The target is a DUF2187 domain-containing protein from Loigolactobacillus: MSKSNAKVGMIVTVKATEDMQAPFKGRIEKVYENAALLTITDYDARDELNVKALHDKIVVSLKQLKKVS

The starting binder is an antibody Fv with heavy and light variable domains: VH: QVQLQESGPGLVKPSQTLSLTCSFSGFSSDFLRLTFGWIRQPSGKGLEWLAHIGVEDITDYNPSLKSRLTISKDTSKNQVSLKITSVTAADTAVYFCAHILIRYRAFDYWGQGTLVTVSS VL: DIQMTQSTSSLSASVGDRVTITCRASQSVRSVLNWYQQKPGKAVKLLIYYASSLQSGVPSRFSGSGSGTDYTLTISSLQQEDFATYFCQQFYDLPLTFGQGTKLEIK

The two are predicted to dock like this:
């Protein structure tokens, strides 16, 4: 996803990252040059404790984001 | 190769503020994404978690010390800092910084530690 | 707060021995339990995470087991370099807490 297409409030699907076991959904809170801060909204049960440790917040590359219809 | 190195004052007088810095290198992930913490060990005693800081400077503090602790990140210097205000002899310890890999829920890399003595 | 107890503070053993170190949590930590090795003047080393997963670069003679409140670290054949202090630590809930440590000494 490009920076110009990433907007605050947008819901995205994210591929698995170093901090998460499985793909998840998040809401864009802030957009950087090549990354976005997300609030994690939907996640696999395997990641319950990881989401708690992250305080629902994760920074991911824009390349890993996919818009949800 | 991952490396962490603590830097501290060695000796601090009671009632002063103790300031510690951790410098790190060799991580493959951007500093922005990394989570770091501080752990201390008084002489002949166990390890005590103090604080950690992650993305967007989101912090967790040990509640027993929270009023005296401040942890911060400096992304331009690849450094994490800890301040402890109003120190007493009880704050004499070896201070470690460590990286937290959230997926493991573990302190996977530690520095060698730096001794801080609080003495008149 | 979750208290972590290592009932043995000091343990004597010889090279080649099988050594078991125990750790008990005051409540279930759901296997979110780590083991560390500490030697004087050196960085603390992660050995085991998630109760039984071996950290990269750690010799296979180290293993972890347990669940709920009761956990063990085992060294299958003790080597000279294994004489150190061993800590368990829970990362299930805040505040993060460590066991008091078990010092492994040469017999």
């Amino acid at each position: 996803m490009s920076k110009s297409n990433a907007k605050v409030g947008m819901i995205v699907t994210v591929k698995a990252t170093e901090d998460m076991q499985a793909p998840f959904k998040g809401r864009i809170e802030k957009v950087y040059e090549n990354a976005a801060l997300l609030t994690i909204t939907d996640y696999d049960a395997r990641d319950e404790l990881n989401v708690k440790a992250l305080h629902d917040k994760i920074v991911v590359s824009l390349k890993q984001l996919k818009k949800v219809s | 190769q991952v490396q962490l190195q603590e830097s501290g004052p060695g000796l601090v007088k009671p009632s002063q503020t103790l300031s510690l810095t951790c410098s790190f290198s060799g991580f493959s992930s951007d500093f922005l994404r990394l989570t770091f913490g501080w752990i201390r060990q008084p002489s002949g005693k166990g390890l005590e978690w103090l604080a950690h800081i992650g993305v967007e400077d989101i912090t967790d503090y040990n509640p027993s010390l929270k009023s005296r602790l401040t942890i911060s990140k400096d992304t331009s210097k690849n450094q994490v800092s800890l301040k402890i205000t109003s120190v007493t002899a009880a704050d004499t310890a070896v201070y470690f910084c460590a990286h937290i890999l959230i997926r493991y829920r573990a302190f996977d890399y530690w520095g060698q530690g730096t001794l801080v003595t609080v003495s008149s | 707060d979750i208290q972590m107890t290592q009932s043995t503070s000091s343990l004597s053993a010889s090279v080649g021995d099988r050594v078991t170190i125990t750790c008990r949590a005051s409540q279930s930590v759901r296997s979110v339990l780590n083991w560390y090795q500490q030697k004087p003047g050196k960085a603390v080393k992660l050995l085991i995470y998630y109760a039984s997963s071996l950290q990269s670069g750690v010799p296979s003679r180290f293993s972890g087991s347990g669940s709920g409140t009761d956990y063990t670290l085992t060294i299958s054949s003790l080597q000279q370099e294994d004489f150190a202090t061993y800590f368990c630590q829970q990362f299930y809930d805040l505040p993060l807490t460590f066991g008091q440590g078990t010092k492994l000494e040469i017999k």

Numbering runs sequentially along each chain. Binder residues are marked heavy or light, and all other numbered residues belong to the target.

The site has three parts. A loop from Thr17 to Gln21 carries the acidic Glu18 and Asp19. A helical stretch presents Leu49 and Leu54 among Glu48, Asn50 and Lys52. A strand surface offers Leu37 and Val59 alongside Lys30 and Lys57, with Tyr32 and His55 in adjoining loops.

Every structure and change in binding described here is a prediction, with no measurement behind it. Each variant is built on and compared with the template, the best design so far.

What does heavy p.Arg105Leu do in CDR-H3? It gives a large predicted gain and becomes the template. The arginine lies against Leu49 and hydrogen-bonds to its backbone, while leucine keeps only the packing. Elsewhere, heavy Arg103 gains a hydrogen bond to the Met20 backbone, and heavy Arg33 reaches Val60 and Ser61. A nonpolar side chain probably suits Leu49 because it can pack without stripping water from a charge.

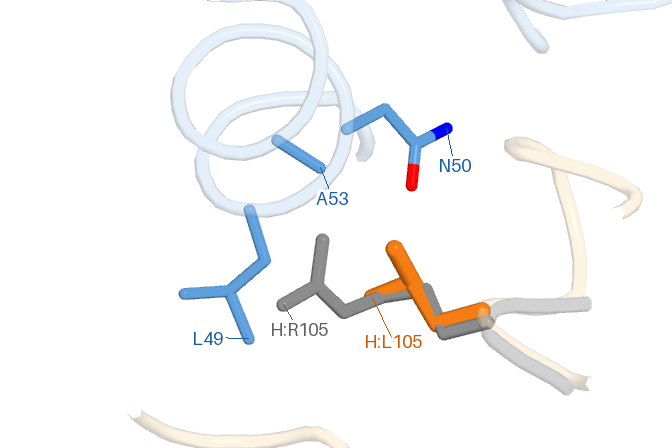
Heavy p.Arg105Leu near Leu49, Asn50 and Ala53, with the old side chain gray, the new one orange and target residues blue. Here and below, any dashes link polar atoms that lie close in one sampled model; the description keeps to bonds found in a majority of the models.

How do heavy p.Glu56Asp, heavy p.Leu105Trp and light p.Tyr92Leu fare together? This variant is predicted to bind far worse. In CDR-H2, the shorter heavy Asp56 keeps the salt bridge to Lys30 but loses the hydrogen bond to Tyr32. Heavy Trp105 leaves Leu49 for Ala53 and Leu54, while light Leu92 in CDR-L3 stays on Leu49. The tryptophan may be too bulky, but its effect cannot be separated from the others.

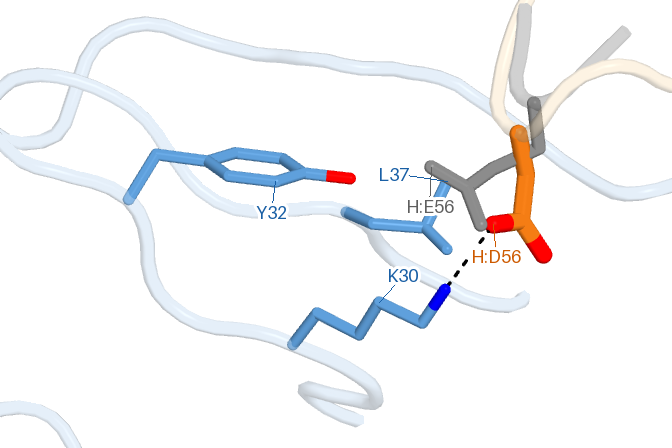
Heavy p.Glu56Asp with Lys30, Tyr32 and Leu37.

What follows from heavy p.Arg103Lys in CDR-H3? Predicted binding is about the same, and the template stays. Lysine gives up arginine's hydrogen bonds to the Thr17 and Met20 backbones but still lies along Glu18, Asp19 and Gln21. A long, positive side chain beside this acidic loop may matter more than those particular bonds.

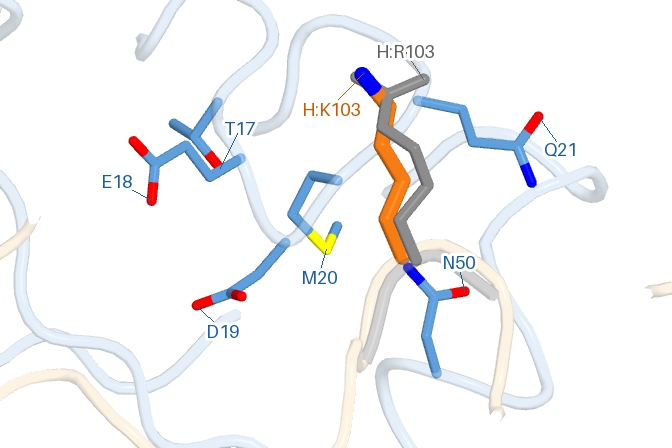
Heavy p.Arg103Lys beside the target loop from Thr17 to Gln21.

What happens with heavy p.Phe31Tyr and p.Leu32Ile in CDR-H1, plus light p.Tyr92Val? The result is a predicted gain, and all three enter the template. Heavy position 31 has no steady contact before or after, heavy position 32 stays against Tyr32, and light position 92 stays against Leu49. Light Arg30 in CDR-L1 now forms a salt bridge with Glu48 and also meets Leu49. The smaller valine may make room for it, though no substitution can be credited alone.

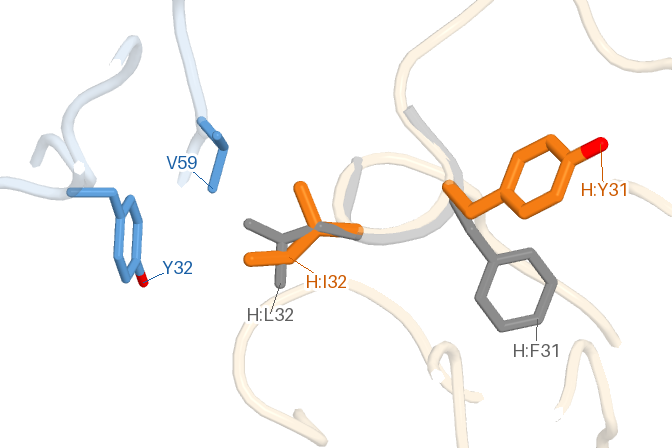
Heavy p.Leu32Ile and p.Phe31Tyr with Tyr32 and Val59.

Where do heavy p.Ile58Ser, heavy p.Arg103Asp and light p.Arg30Lys lead? They bring a large predicted loss. The complex cannot be modelled confidently, so only the old contacts offer clues. Serine would shrink the surface that heavy Ile58 in CDR-H2 lays against His55 and Lys57, and aspartate would put negative charge near Glu18 and Asp19. Either could be costly, whereas lysine at least preserves the charge facing Glu48.

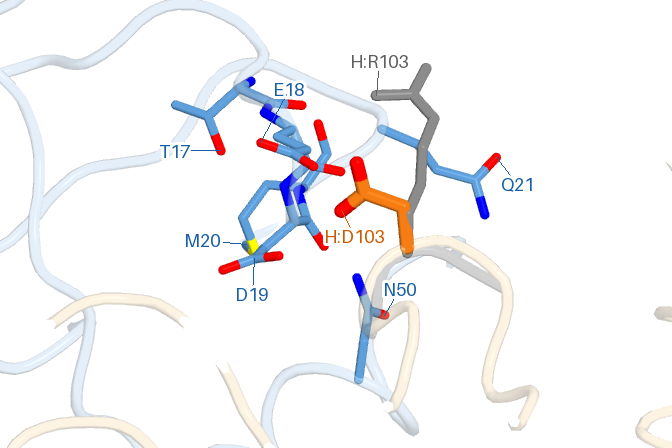
Heavy p.Arg103Asp, laid onto the template's pose, beside Thr17 to Gln21.

How does heavy p.Leu105Val compare? It leaves predicted binding essentially unchanged, so leucine is retained. Valine still rests on Leu49 and also meets Asn50. Both aliphatic side chains seem to suit this part of the helix.

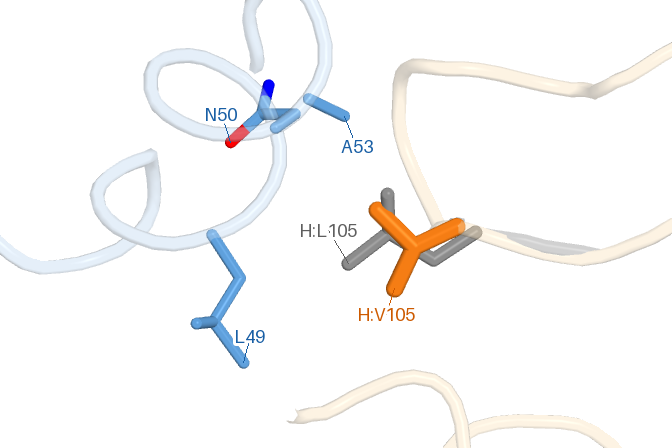
Heavy p.Leu105Val with Leu49, Asn50 and Ala53.

What comes of heavy p.Ile32Pro, heavy p.Arg33Lys and light p.Arg30Ser? The predicted loss is large. Proline leaves Tyr32 and only grazes Val59, while lysine keeps the salt bridge to Glu18 but loses arginine's packing on Val59. Serine gives up both Glu48 and Leu49, and the hydrogen bond from heavy Ser29 to Glu18 also disappears. Contacts thin out on both chains, so the cost may be shared.

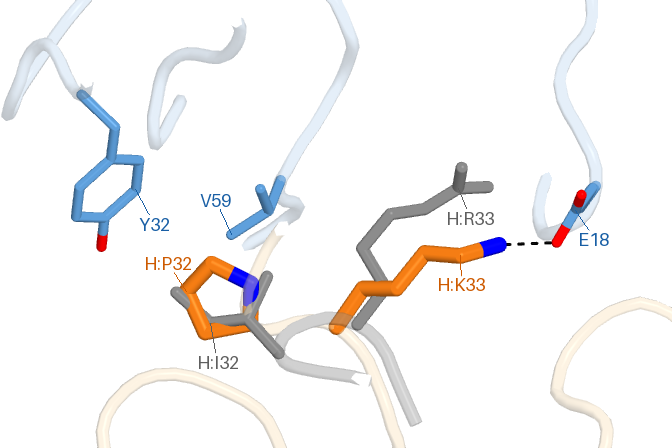
Heavy p.Arg33Lys and p.Ile32Pro with Glu18, Tyr32 and Val59.

What is the effect of light p.Phe91Trp in CDR-L3? There is no appreciable predicted change, and the template stands. Phenylalanine only brushes Ala53, and tryptophan brushes Ala53 and Leu49. The position appears too peripheral for a larger ring to add much.

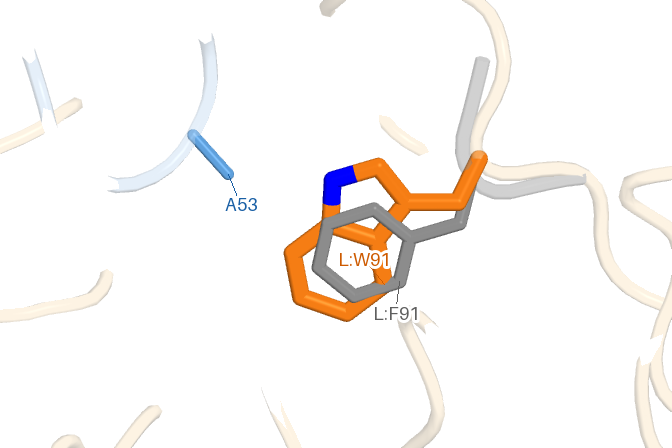
Light p.Phe91Trp with Ala53.

How does the binder respond to heavy p.Ile32Leu, p.Arg103Lys and p.Leu105Arg? It is predicted to bind much worse. Heavy Leu32 slips off Tyr32, heavy Lys103 stays along the acidic loop, and heavy Arg105 still meets Leu49. Returning a charge to heavy position 105 is the likeliest cause, since the opposite substitution alone gives a large predicted gain and the lysine alone is neutral.

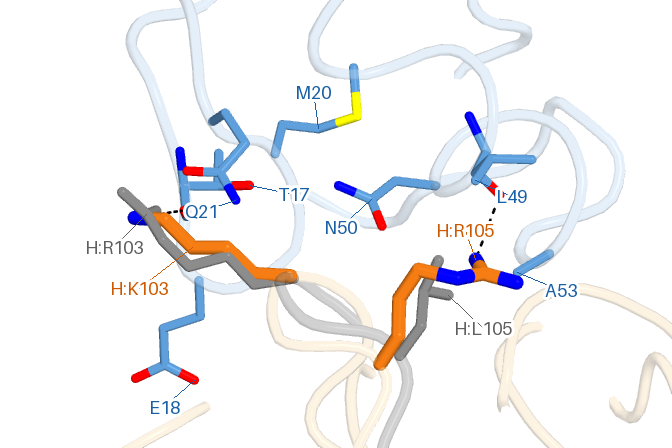
Heavy p.Arg103Lys and p.Leu105Arg with Thr17, Glu18, Gln21 and Leu49.

What about light p.Val92Trp? On its own it produces a large predicted loss. Tryptophan contacts Leu49 as valine does, but light Arg30 loses its salt bridge to Glu48, heavy Arg103 its bond to the Met20 backbone, and heavy Asp60 its packing against His55. This suggests that a large ring here disturbs the fit of the wider interface.

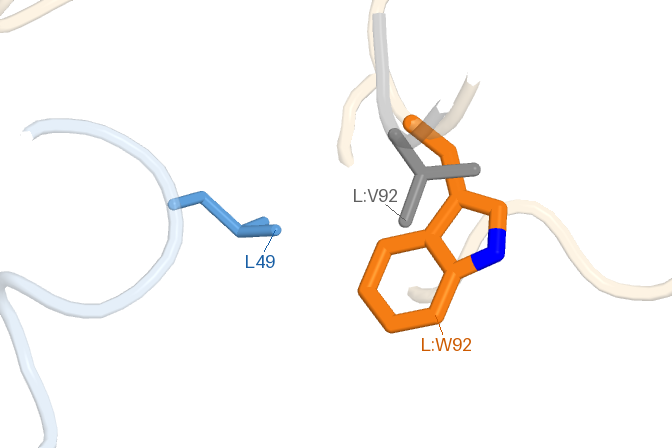
Light p.Val92Trp with Leu49.

What results from heavy p.Glu56Thr and p.Asp60Thr in CDR-H2, with light p.Val92Tyr? Predicted binding is far worse, and the model finds no reliable placement for the binder. In the template, heavy Glu56 engages Lys30, Tyr32 and Leu37, and heavy Asp60 hydrogen-bonds to His55. The variant removes both carboxylates and restores a ring at the position facing Leu49, but without trustworthy new contacts the cause stays open.

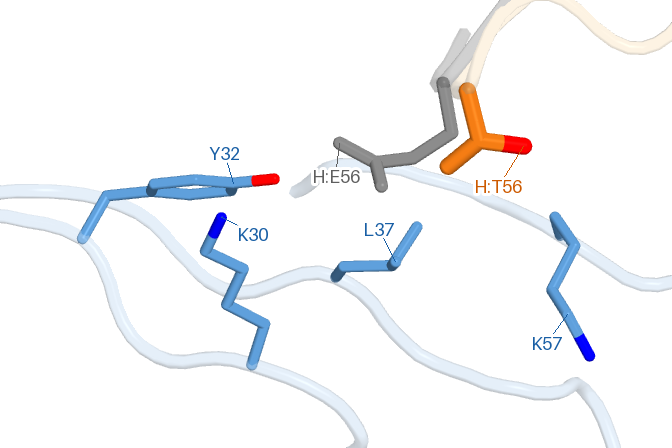
Heavy p.Glu56Thr with Lys30, Tyr32, Leu37 and Lys57.

And if heavy p.Glu56Gln accompanies light p.Val92Tyr? This pair is also predicted to bind far worse. The uncharged glutamine keeps Leu37 but loses Lys30 and Tyr32. Tyrosine stays on Leu49, while light Arg30 parts from both Glu48 and Leu49. That echoes the tryptophan at light position 92 and points toward crowding, although the glutamine may contribute.

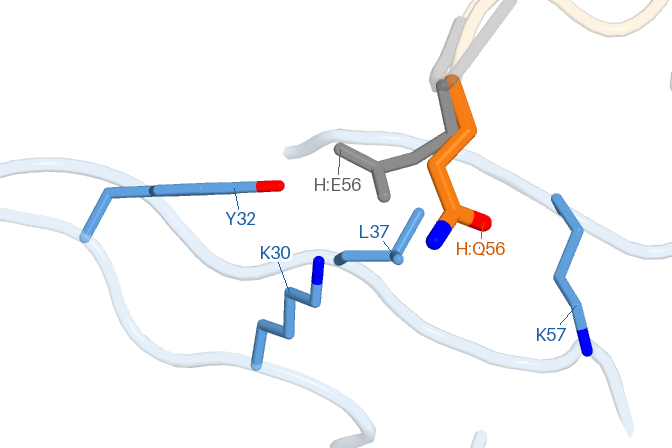
Heavy p.Glu56Gln with Lys30, Tyr32, Leu37 and Lys57.

What do heavy p.Asp30Asn and p.Ile32Leu do in CDR-H1? The variant is predicted to bind better and becomes the template. Asparagine just reaches Ala35, where aspartate has no steady contact, and leucine spans Val59 as well as Tyr32. Heavy Arg33 settles against Glu18 and Asp19, gaining a salt bridge to the latter, though heavy Glu56 loses its bond to Tyr32. Less negative charge near the acidic loop may help, as may the broader packing.

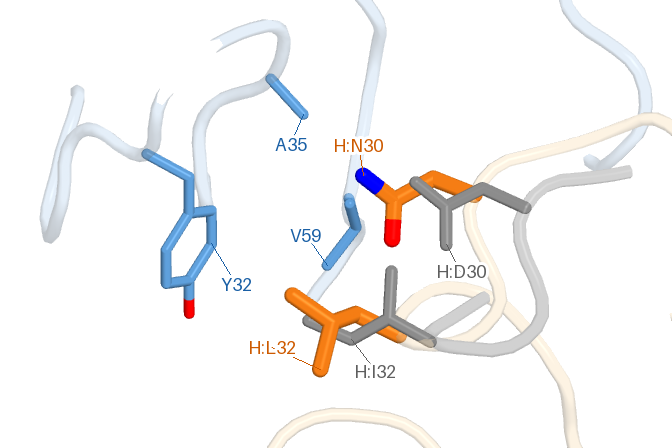
Heavy p.Ile32Leu and p.Asp30Asn with Tyr32, Ala35 and Val59.

How does heavy p.Ser28Thr fare? Predicted binding stays level, and serine is kept. Neither side chain at this CDR-H1 position makes lasting contact with the target, so the extra methyl group presumably has nothing to act on.

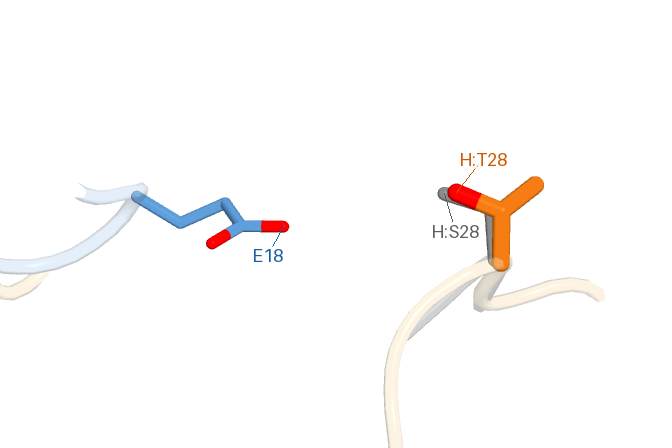
Heavy p.Ser28Thr with Glu18.

What happens when heavy p.Ile58Tyr, p.Asp60Thr and p.Arg103Tyr are combined? A large predicted loss follows. Heavy Tyr58 still lies against His55 and Lys57, and heavy Thr60 keeps the hydrogen bond to His55 but not the packing. Heavy Tyr103 follows the acidic loop, trading bonds to Thr17 and Met20 for a backbone bond to Gln21. Losing the positive charge there is a plausible cause, though it is not tested alone.

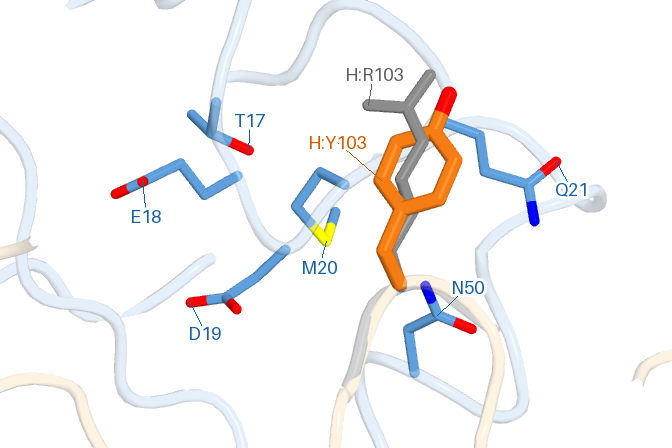
Heavy p.Arg103Tyr beside the target loop from Thr17 to Gln21.

What does light p.Arg30Glu do in CDR-L1? This variant is predicted to bind worse. The salt bridge to Glu48 vanishes, and packing against Leu49 dwindles to a glancing touch. As the only substitution, it gives the clearest evidence that this end of the helix prefers a positive partner to a negative one.

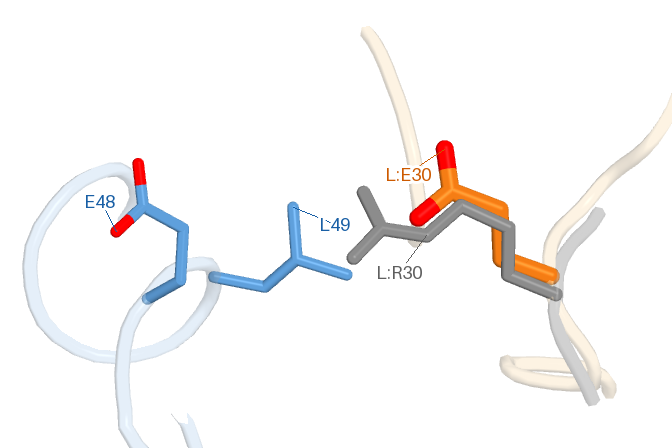
Light p.Arg30Glu with Glu48 and Leu49.

How does heavy p.Ser29Asp in CDR-H1 turn out? The prediction is about even, and the template is kept. Serine only skims Glu18, and aspartate places a like charge close to it. Any repulsion seems small, perhaps because water screens it at the edge of the site.

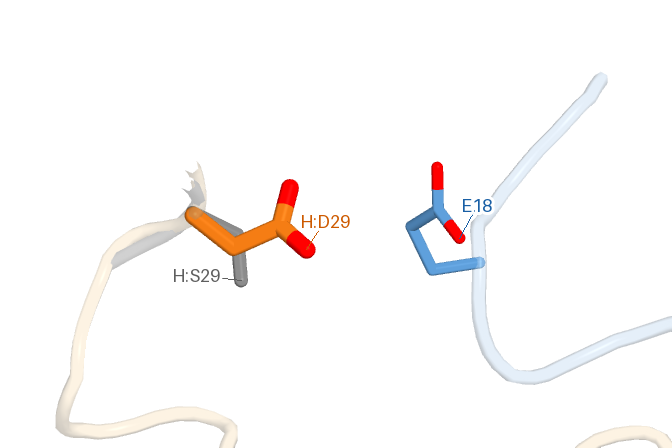
Heavy p.Ser29Asp with Glu18.

What comes of heavy p.Glu56Leu, heavy p.Thr59Pro and light p.Val92Leu? Together they make little predicted difference, and none is carried forward. Heavy Leu56 gives up the Lys30 salt bridge but keeps Leu37 and adds Lys57. In CDR-H2, proline grazes His55 as threonine does, and light Leu92 stays on Leu49. The salt bridge thus appears dispensable in this combination, possibly because nonpolar packing compensates.

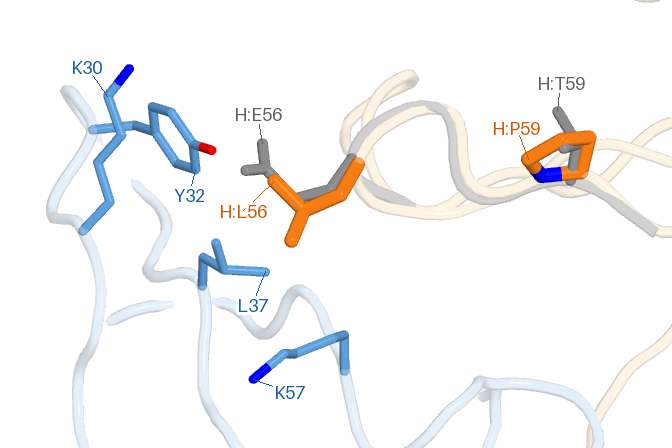
Heavy p.Glu56Leu and p.Thr59Pro with Lys30, Tyr32, Leu37 and Lys57.

The best design overall carries heavy p.Asp30Asn, p.Phe31Tyr and p.Arg105Leu with light p.Tyr92Val, and heavy position 32 is back to its starting leucine. It is predicted to bind far better than the start, with a confidently modelled interface.

Its sequence is: VH: QVQLQESGPGLVKPSQTLSLTCSFSGFSSNYLRLTFGWIRQPSGKGLEWLAHIGVEDITDYNPSLKSRLTISKDTSKNQVSLKITSVTAADTAVYFCAHILIRYLAFDYWGQGTLVTVSS VL: DIQMTQSTSSLSASVGDRVTITCRASQSVRSVLNWYQQKPGKAVKLLIYYASSLQSGVPSRFSGSGSGTDYTLTISSLQQEDFATYFCQQFVDLPLTFGQGTKLEIK

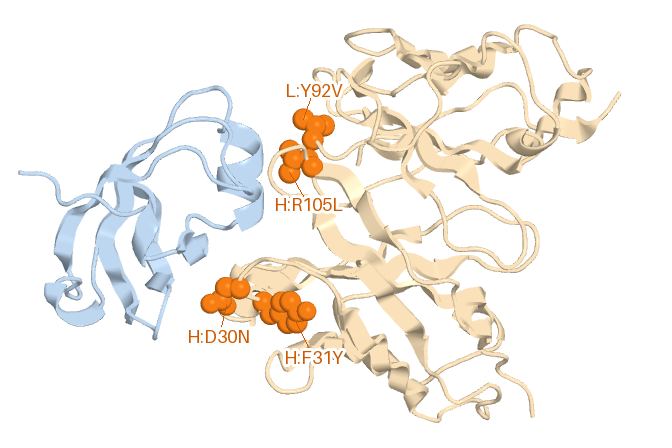
The whole final complex, with the target pale blue, the binder pale orange and side chains that differ from the start as orange spheres.

At the target's helix, the predictions favor modest aliphatic side chains around Leu49: leucine or valine at heavy position 105, and valine or perhaps leucine at light position 92. Complementary charges flank them, with light Arg30 facing Glu48 and light Asp93, which is never varied, facing Lys52.

At the acidic loop, they favor long, positive side chains: arginine or lysine at heavy position 103, supported by heavy Arg33. Across the strands and adjoining loops, the favored design packs with heavy Leu32, heavy Val55 and heavy Ile58, and hydrogen-bonds to His55 through heavy Asp60. Heavy position 56 covers Leu37 with glutamate or, in one combination, leucine. These strand preferences are less certain because no single substitution isolates them.

The predictions argue most directly against arginine at heavy position 105, tryptophan at light position 92 and glutamate at light position 30. Combined variants also cast doubt on tyrosine at light position 92, tryptophan at heavy position 105 and removing the positive charge at heavy position 103. The substitutions tried at the periphery, at heavy positions 28 and 29 and light position 91, leave predicted binding much as it is.